Substitutions in a nanobody against a Sphingobacteriaceae DUF2147 protein

The surface covered by this nanobody was a loop rich in aromatic and other nonpolar residues, together with the neighbouring strands, on a DUF2147 domain-containing protein from Sphingobacteriaceae. All the structures and outcomes here were predicted by a model, and none was checked by experiment.

Target sequence: MIKEAGKVIKDQHVLFSFLVLLLITGGLKKAEAQAVAPADKICGKWMSEEKNCIVNVYKSGNEFGAKLMWFNDSDDKSQPMNARTDYKNPDPTLRKRKLIGMEVLENLTYNPATNSWENGIIYDAKSGHKWSSAASLAANNTNILKVTGYWHFKFLGKTMTFNRM

Starting nanobody (VHH, 117 residues): QVQLQESGGGLVQAGGSLRLSCAASGSIFSSNPMGWYRQAPGKQRELVAVIRNERTGYADSVKGRFTISRDNAKNTVYLQMDSLRPEDTAVYYCNARDLDGFYDEYWGQGTQVTVSS

The predicted pose of the binder on its target:
């Protein structure tokens, strides 16, 4: 019983260590790993459930967006991923931009009351169309992202599922 | 390939009623959204009503006066328009979307509705 935290004191007193204890108050609490804020849990790289694309979700100011990082180009071997352009864009000035690195999701804002990201815009280069978007993480599994693209009402939309990489 | 054909437009006096029909040919299921848009001269095309499965949505300007419905056996969507006003005058377009086709969108050619004072 007496082994003694105390004698340990004789040696580790050194270490002690009251000084160390006095330093704990602010520093150690701040030195603890900060939990990722709820809004920021959406950030990172995500692979579609179909394993045909990867997006990188990032924060910009108070909003969140995503860039297209990779997609499966096996549908047309004469046009590799890095050479494909946004040629169906309704804005002619954007048609030469490469698909890789382009913004595919923007303007999402976190709503803490619903624990969801709302009011976003998805751009789909395959059709050249924009959609409203909302996103959420699966309840009990923050490694699953669900993104709904819709027009007018969410019940008209389509939900895409992504896995965290 | 999906084709949409509207019918039932025409001239009607204010306060009157019309029923529009949109028959879809090709592979359209109840899980595919269908709806009605309208475009008056000099204005942008605007949503009127949509239906998907049993859920419906309406523009604020027509709530309580218009009712959208779907007959799955006939692959047809209807728009019942009651208490019509002159500002309802427009070309009405049927719309359908195929979400499996990565949001493919289909439009009919439109049917004119004219509401006289």
């Amino acid at each position: 019983m007496i082994k003694e935290a105390g004698k340990v004191i004789k040696d580790q007193h050194v270490l002690f260590s009251f000084l160390v204890l006095l330093l704990i108050t602010g520093g150690l609490k701040k030195a603890e790993a900060q939990a990722v804020a709820p809004a920021d849990k959406i950030c990172g790289k995500w692979m579609s459930e179909e394993k045909n694309c990867i997006v990188n979700v990032y924060k910009s100011g108070n909003e969140f967006g995503a860039k297209l990082m990779w997609f499966n180009d096996s549908d047309d071997k004469s046009q590799p991923m890095n050479a494909r352009t946004d040629y169906k864009n309704p804005d002619p000035t954007l048609r030469k931009r490469k698909l890789i690195g382009m913004e595919v999701l923007e303007n999402l804002t976190y709503n803490p009351a619903t624990n969801s990201w709302e009011n976003g815009i998805i751009y789909d280069a395959k059709s050249g169309h924009k959609w409203s978007s909302a996103a959420s993480l699966a309840a009990n599994n923050t490694n699953i992202l669900k993104v709904t693209g819709y027009w007018h009402f969410k019940f008209l939309g389509k939900t895409m599922t992504f896995n965290r990489m | 390939q999906v084709q949409l054909q509207e019918s039932g437009g025409g001239l009607v006096q204010a306060g009157g009623s019309l029923r529009l029909s949109c028959a879809a040919s090709g592979s359209i299921f109840s899980s595919n959204p269908m709806g009605w848009y309208r475009q008056a001269p000099g204005k942008q095309r605007e949503l009127v009503a949509v239906i998907r499965n049993e859920r419906t949505g309406y523009a604020d300007s027509v709530k309580g006066r218009f009712t959208i419905s779907r007959d799955n056996a006939k692959n047809t969507v209807y728009l019942q328009m009651d208490s019509l006003r002159p500002e309802d005058t427009a070309v009405y377009y049927c719309n359908a979307r195929d979400l499996d086709g990565f949001y493919d969108e289909y439009w009919g050619q439109g049917t004119q509705v004219t509401v006289s004072s």

Numbering runs sequentially along each chain and follows no antibody scheme. At the start, the target loop from Trp151 to Leu156 lay against the binder's Pro33 in CDR1, Tyr37 and Leu47 in the framework, Val50, Arg52 and Arg55 in CDR2, and Arg97 in CDR3. The binder's Tyr103 reached the target's Trp131 on a strand. Every substitution below was in the binder, and each mutant was compared with the parent, meaning the best design up to that point.

The first mutant was G57F/Y58M/F102H. In CDR2, Gly57 had grazed the target's Phe153 and Phe155, and Tyr58 had grazed Phe153, while Phe102 in CDR3 had no lasting contact. The combination was a poorer predicted binder and was dropped. It could not be placed on the target with confidence, so there were no new contacts to read, and no single substitution could be blamed.

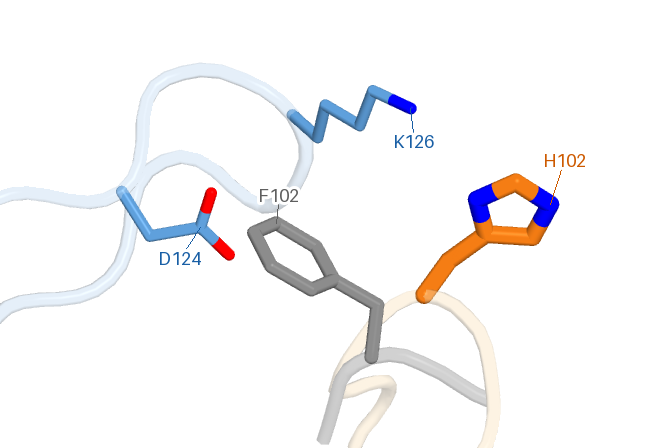
F102H near the target's Asp124 and Lys126, with the old side chain in gray, the new one in orange and target residues in blue. Only one of the repeated predictions is pictured each time, with dashes for its possible hydrogen bonds; a bond that most other predictions lack is treated as absent in the text.

V50K changed a CDR2 valine that sat against the target's Phe153 and Leu156. The calculation strongly disfavored it, and no reliable binding arrangement emerged. Lysine is long and charged, and burying it among these nonpolar side chains would probably strip away its water without supplying an acidic partner.

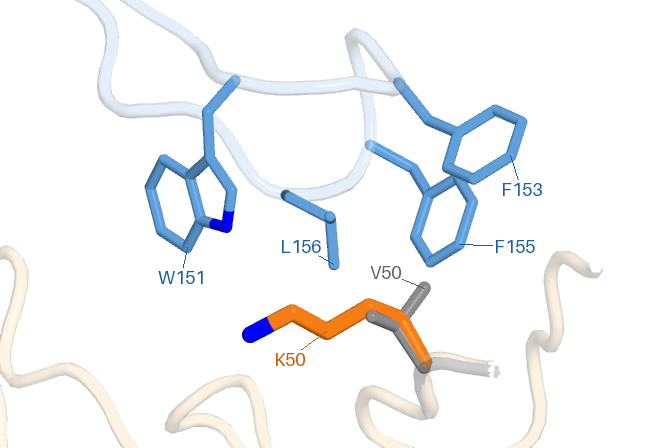
V50K overlaid on the parent's pose, with the target's Trp151, Phe153, Phe155 and Leu156.

G57I replaced only the glycine that skimmed the target's Phe153 and Phe155. This was predicted to impair binding severely, and the model settled on no clear pose. A hydrophobic side chain might seem to suit two phenylalanines, but there may have been no room for one. Glycine also allows backbone shapes that a branched residue resists.

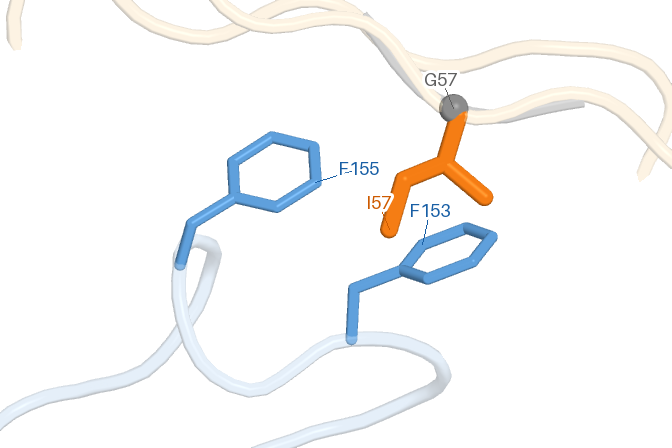
G57I overlaid on the parent's pose, beside the target's Phe153 and Phe155.

R52Y exchanged a CDR2 arginine that hydrogen-bonded to the target backbone at Phe155 and Gly157 and leaned on Phe155 and Leu156. It was predicted to be harmless but no improvement, so the parent stayed. The tyrosine kept the packing without the hydrogen bonds, the nanobody shifted on the target, and its Leu99 came to rest on Leu156. The added nonpolar contact may have roughly paid for the lost bonds.

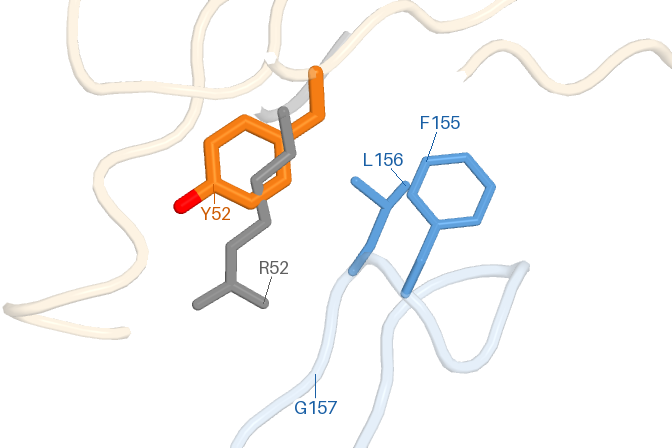
R52Y with the target's Phe155, Leu156 and Gly157.

F102L altered the CDR3 phenylalanine that had no consistent hold on the target. Predicted binding was essentially unchanged, and the substitution was not kept. Leucine found no regular partner either, which suggested that this side chain contributed little in the starting design.

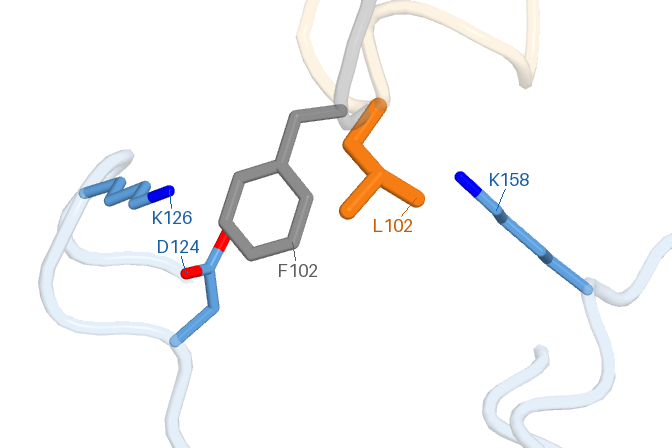
F102L near the target's Asp124, Lys126 and Lys158.

R97M/G101I/D104P changed three CDR3 positions. Arg97 had rested on the target's Trp151, whereas Gly101 and Asp104 had made no persistent contact. This mutant was a better predicted binder and became the parent. Met97 lay against both Trp151 and Leu156, Pro104 packed against Trp151, and Ile101 brushed Trp131. Unchanged binder residues gained contacts too: Tyr37 hydrogen-bonded to Trp151, Tyr103 packed against the same tryptophan, and the backbone of Phe102 hydrogen-bonded to Trp131.

Trading two charged side chains for nonpolar ones plausibly suited the surface around Trp151, and losing a glycine while gaining a proline may have stiffened the loop. Since the three substitutions arrived together, their separate shares were unknown.

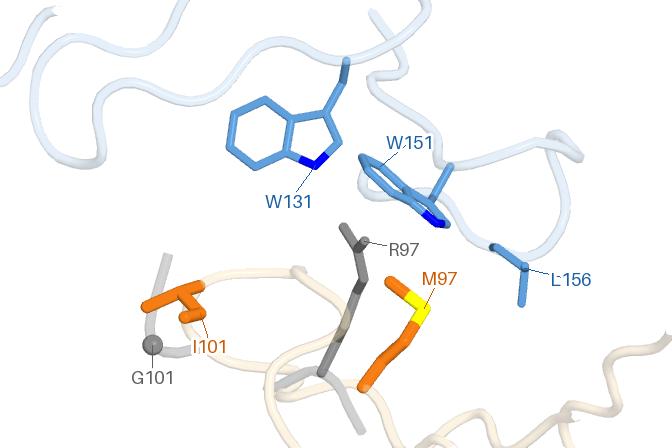
R97M and G101I with the target's Trp131, Trp151 and Leu156.

P104N replaced the newly introduced proline that lay on the target's Trp151. It was predicted to be very harmful, and the complex no longer had a convincing pose. Asparagine is polar and leaves the backbone freer, so it may have removed both a nonpolar contact and a restraint on CDR3.

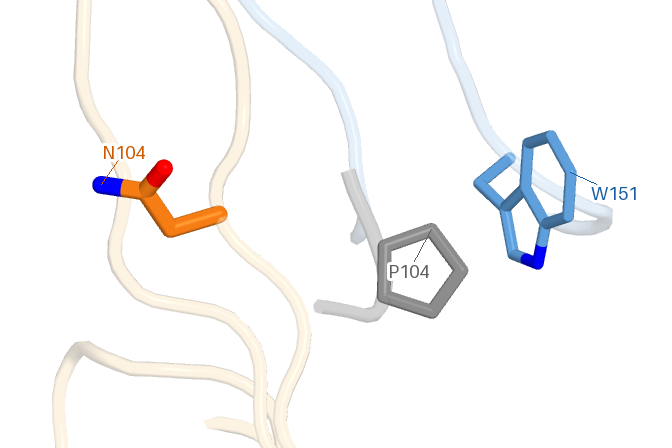
P104N overlaid on the parent's pose, beside the target's Trp151.

In T56R, the residue replaced was a CDR2 threonine in only marginal contact with the target's Phe155. The calculation was indifferent, and threonine was retained. Arginine made the same glancing contact, as would be expected at an edge where a long, charged side chain can stay in water.

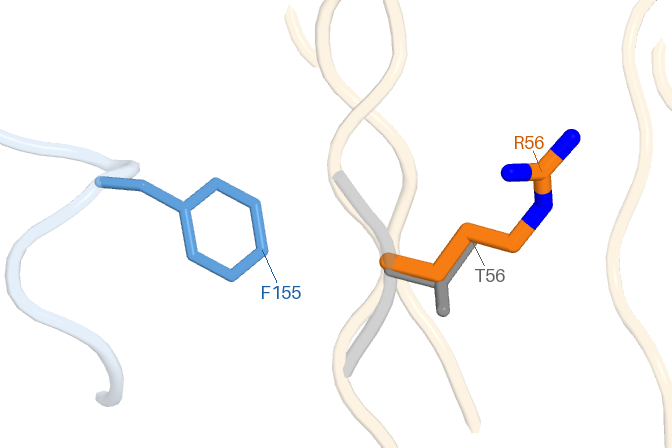
T56R next to the target's Phe155.

P33F substituted the CDR1 proline that sat against the target's Leu156. The mutant was a much poorer predicted binder, with no dependable placement on the target. Phenylalanine is nonpolar but far larger, so crowding was one plausible cause, and a change in the shape of CDR1 was another.

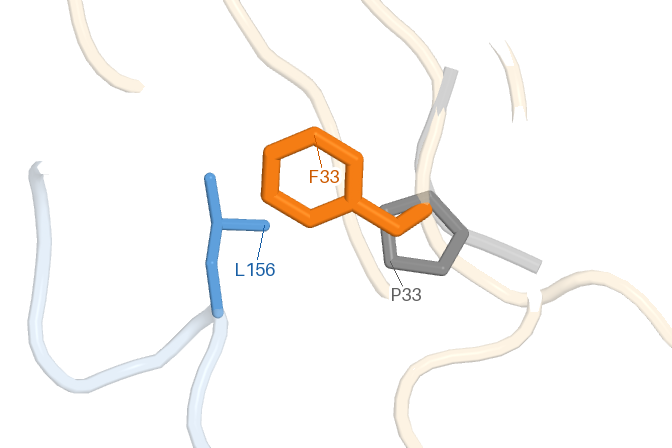
P33F overlaid on the parent's pose, beside the target's Leu156.

F102Y added a hydroxyl to Phe102, which in this parent packed against the target's Leu156, Gly157 and Lys158 as well as bonding through its backbone to Trp131. The change was predicted to be neutral and was not carried forward. Tyrosine kept the backbone bond and the contacts with Gly157 and Lys158, though not with Leu156. An aromatic ring apparently served about equally well with or without the hydroxyl.

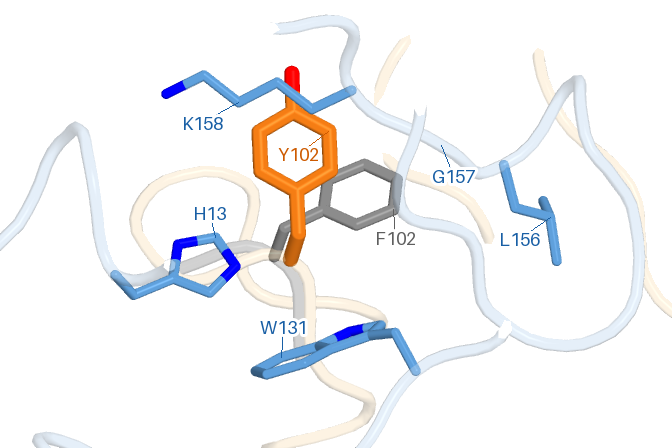
F102Y with the target's Trp131, Leu156, Gly157 and Lys158, the parent overlaid on the mutant's pose.

R55F swapped out a CDR2 arginine that lay along the target's Phe155. Binding was predicted to be neither better nor worse, so arginine stayed. The new ring also packed against Phe155. The position seemed to offer a simple surface contact that either side chain could make, with no need for a charge.

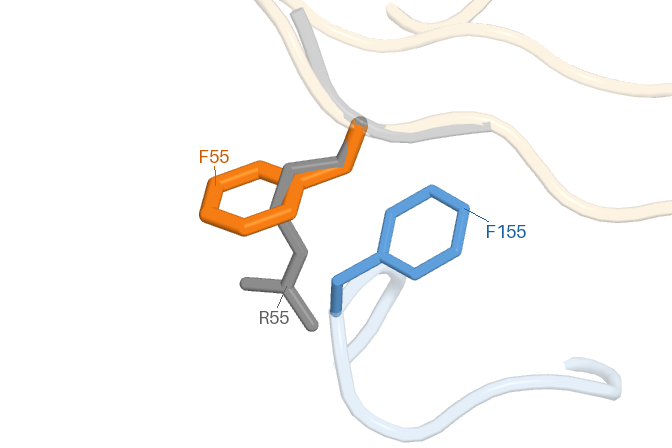
R55F against the target's Phe155, the parent overlaid on the mutant's pose.

G57A/D100S/Y103F touched both CDR2 and CDR3. Gly57 had been just within reach of the target's Phe153 and Phe155, Asp100 had grazed Lys158, and Tyr103 had packed against His129 and Trp151. Together the substitutions were strongly disfavored by the calculation. The nanobody moved, with Ala57 meeting both phenylalanines and Phe103 resting on Trp131. The backbones of its Ser100 and Leu99 bonded to Lys158, and Leu99 packed there too.

However, the binder's Tyr37 now only packed against Trp151, without its hydrogen bond, and Phe102 lost both its bond to Trp131 and its contact with Gly157. The new contacts apparently did not make up for these. Any of the three substitutions could have been responsible, although the result fitted the earlier hint that position 57 had little room.

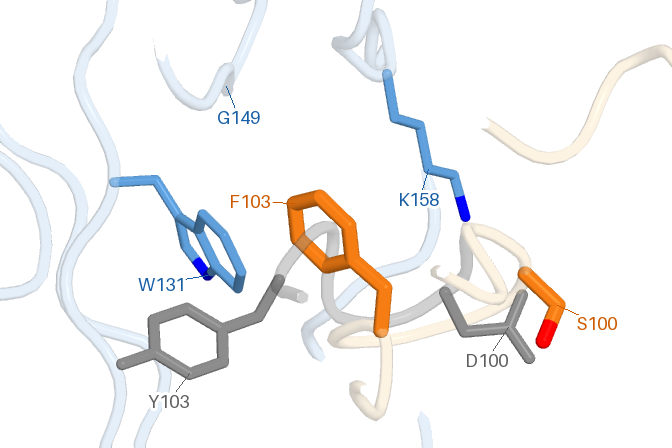
Y103F and D100S with the target's Trp131, Gly149 and Lys158, the parent overlaid on the mutant's pose.

P104L put leucine in place of the proline on the target's Trp151. Predicted binding was badly impaired. Leucine made no stable contact and the pose changed, with the binder's Met97 leaving Trp151 and Phe102 losing its hold on Trp131 and Gly157. Since both a polar and a nonpolar replacement had fared badly, proline's compact ring and restricted backbone probably mattered more than hydrophobicity alone.

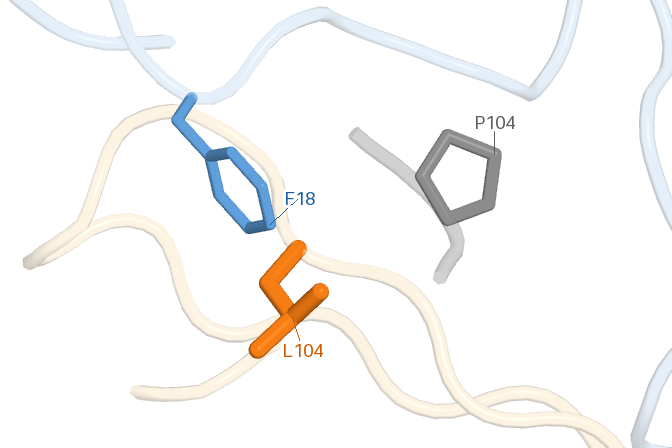
P104L with the target's Phe18, the parent overlaid on the mutant's pose.

F102E introduced an acid where the ring had covered the target's Leu156, Gly157 and Lys158 and the backbone had bonded to Trp131. The calculation judged it very harmful. Glutamate gave up those contacts and lay against the target's Lys126 instead, while the binder's Tyr37 lost its bond to Trp151 and Pro104 lost its packing there. Nearby lysines were evidently not enough to favor a negative charge. Position 102 had tolerated leucine when it was idle, but in this parent its ring seemed to help seat CDR3.

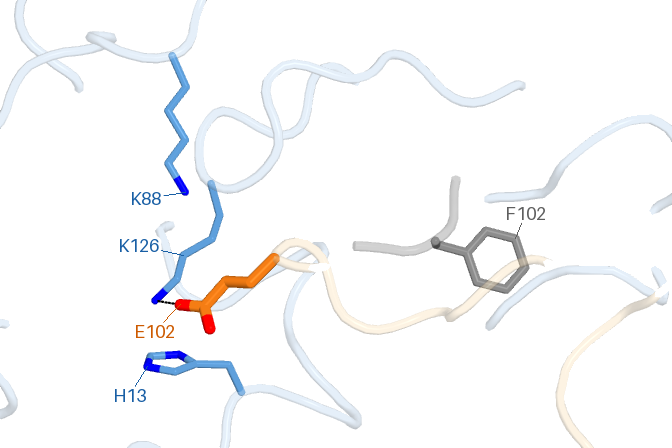
F102E with the target's His13, Lys88 and Lys126, the parent overlaid on the mutant's pose.

R52Y was then made in the parent carrying R97M/G101I/D104P, where Arg52 packed against the target's Phe155 and Leu156 and bonded to the backbone of Phe155. Here it was predicted to be helpful, and it was kept. Tyr52 preserved the packing, and CDR3 gained backbone hydrogen bonds from Asp100 to the target's Lys158 and from Ile101 to Trp131. The arginine had already lost its bond to Gly157 in this parent, so replacing it may have cost less, and the remodelled CDR3 may have been better able to settle against the strands. A substitution that was neutral in one background could thus be favored in another.

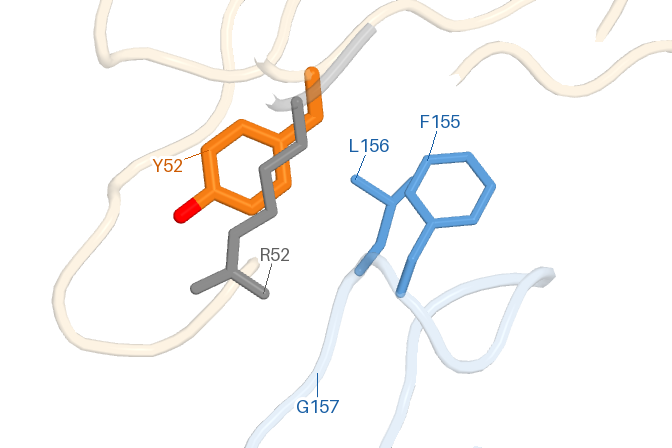
R52Y in the parent with the altered CDR3, shown with the target's Phe155, Leu156 and Gly157.

That mutant, R52Y/R97M/G101I/D104P relative to the start, was the best overall. It was a far better predicted binder than the starting nanobody, although its modelled interface was only moderately confident.

Final sequence: QVQLQESGGGLVQAGGSLRLSCAASGSIFSSNPMGWYRQAPGKQRELVAVIYNERTGYADSVKGRFTISRDNAKNTVYLQMDSLRPEDTAVYYCNAMDLDIFYPEYWGQGTQVTVSS

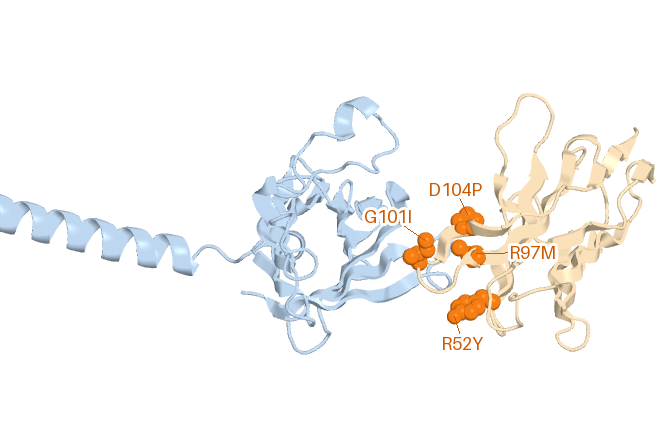
The final complex, with the target in pale blue, the binder in pale orange and the side chains that differ from the start as orange spheres.

For this target, the predictions favored a close, largely nonpolar fit around Trp151, Phe153, Phe155 and Leu156. On the binder, that meant compact Pro33 and Val50, an aromatic Tyr52 once CDR3 had been altered, and Met97, Tyr103 and especially Pro104 around Trp151. The framework contributed Leu47 against the target's His152 and Phe153, and a hydrogen bond from Tyr37 to Trp151. The predictions also favored phenylalanine or tyrosine at binder position 102, with the backbone of residues 100 to 102 bonding to the target's Trp131 and Lys158. Binder positions 55 and 56 tolerated the changes tried. The calculation argued against a positive charge at 50, a negative one at 102, added bulk at 33 or 57, and replacing the proline at 104.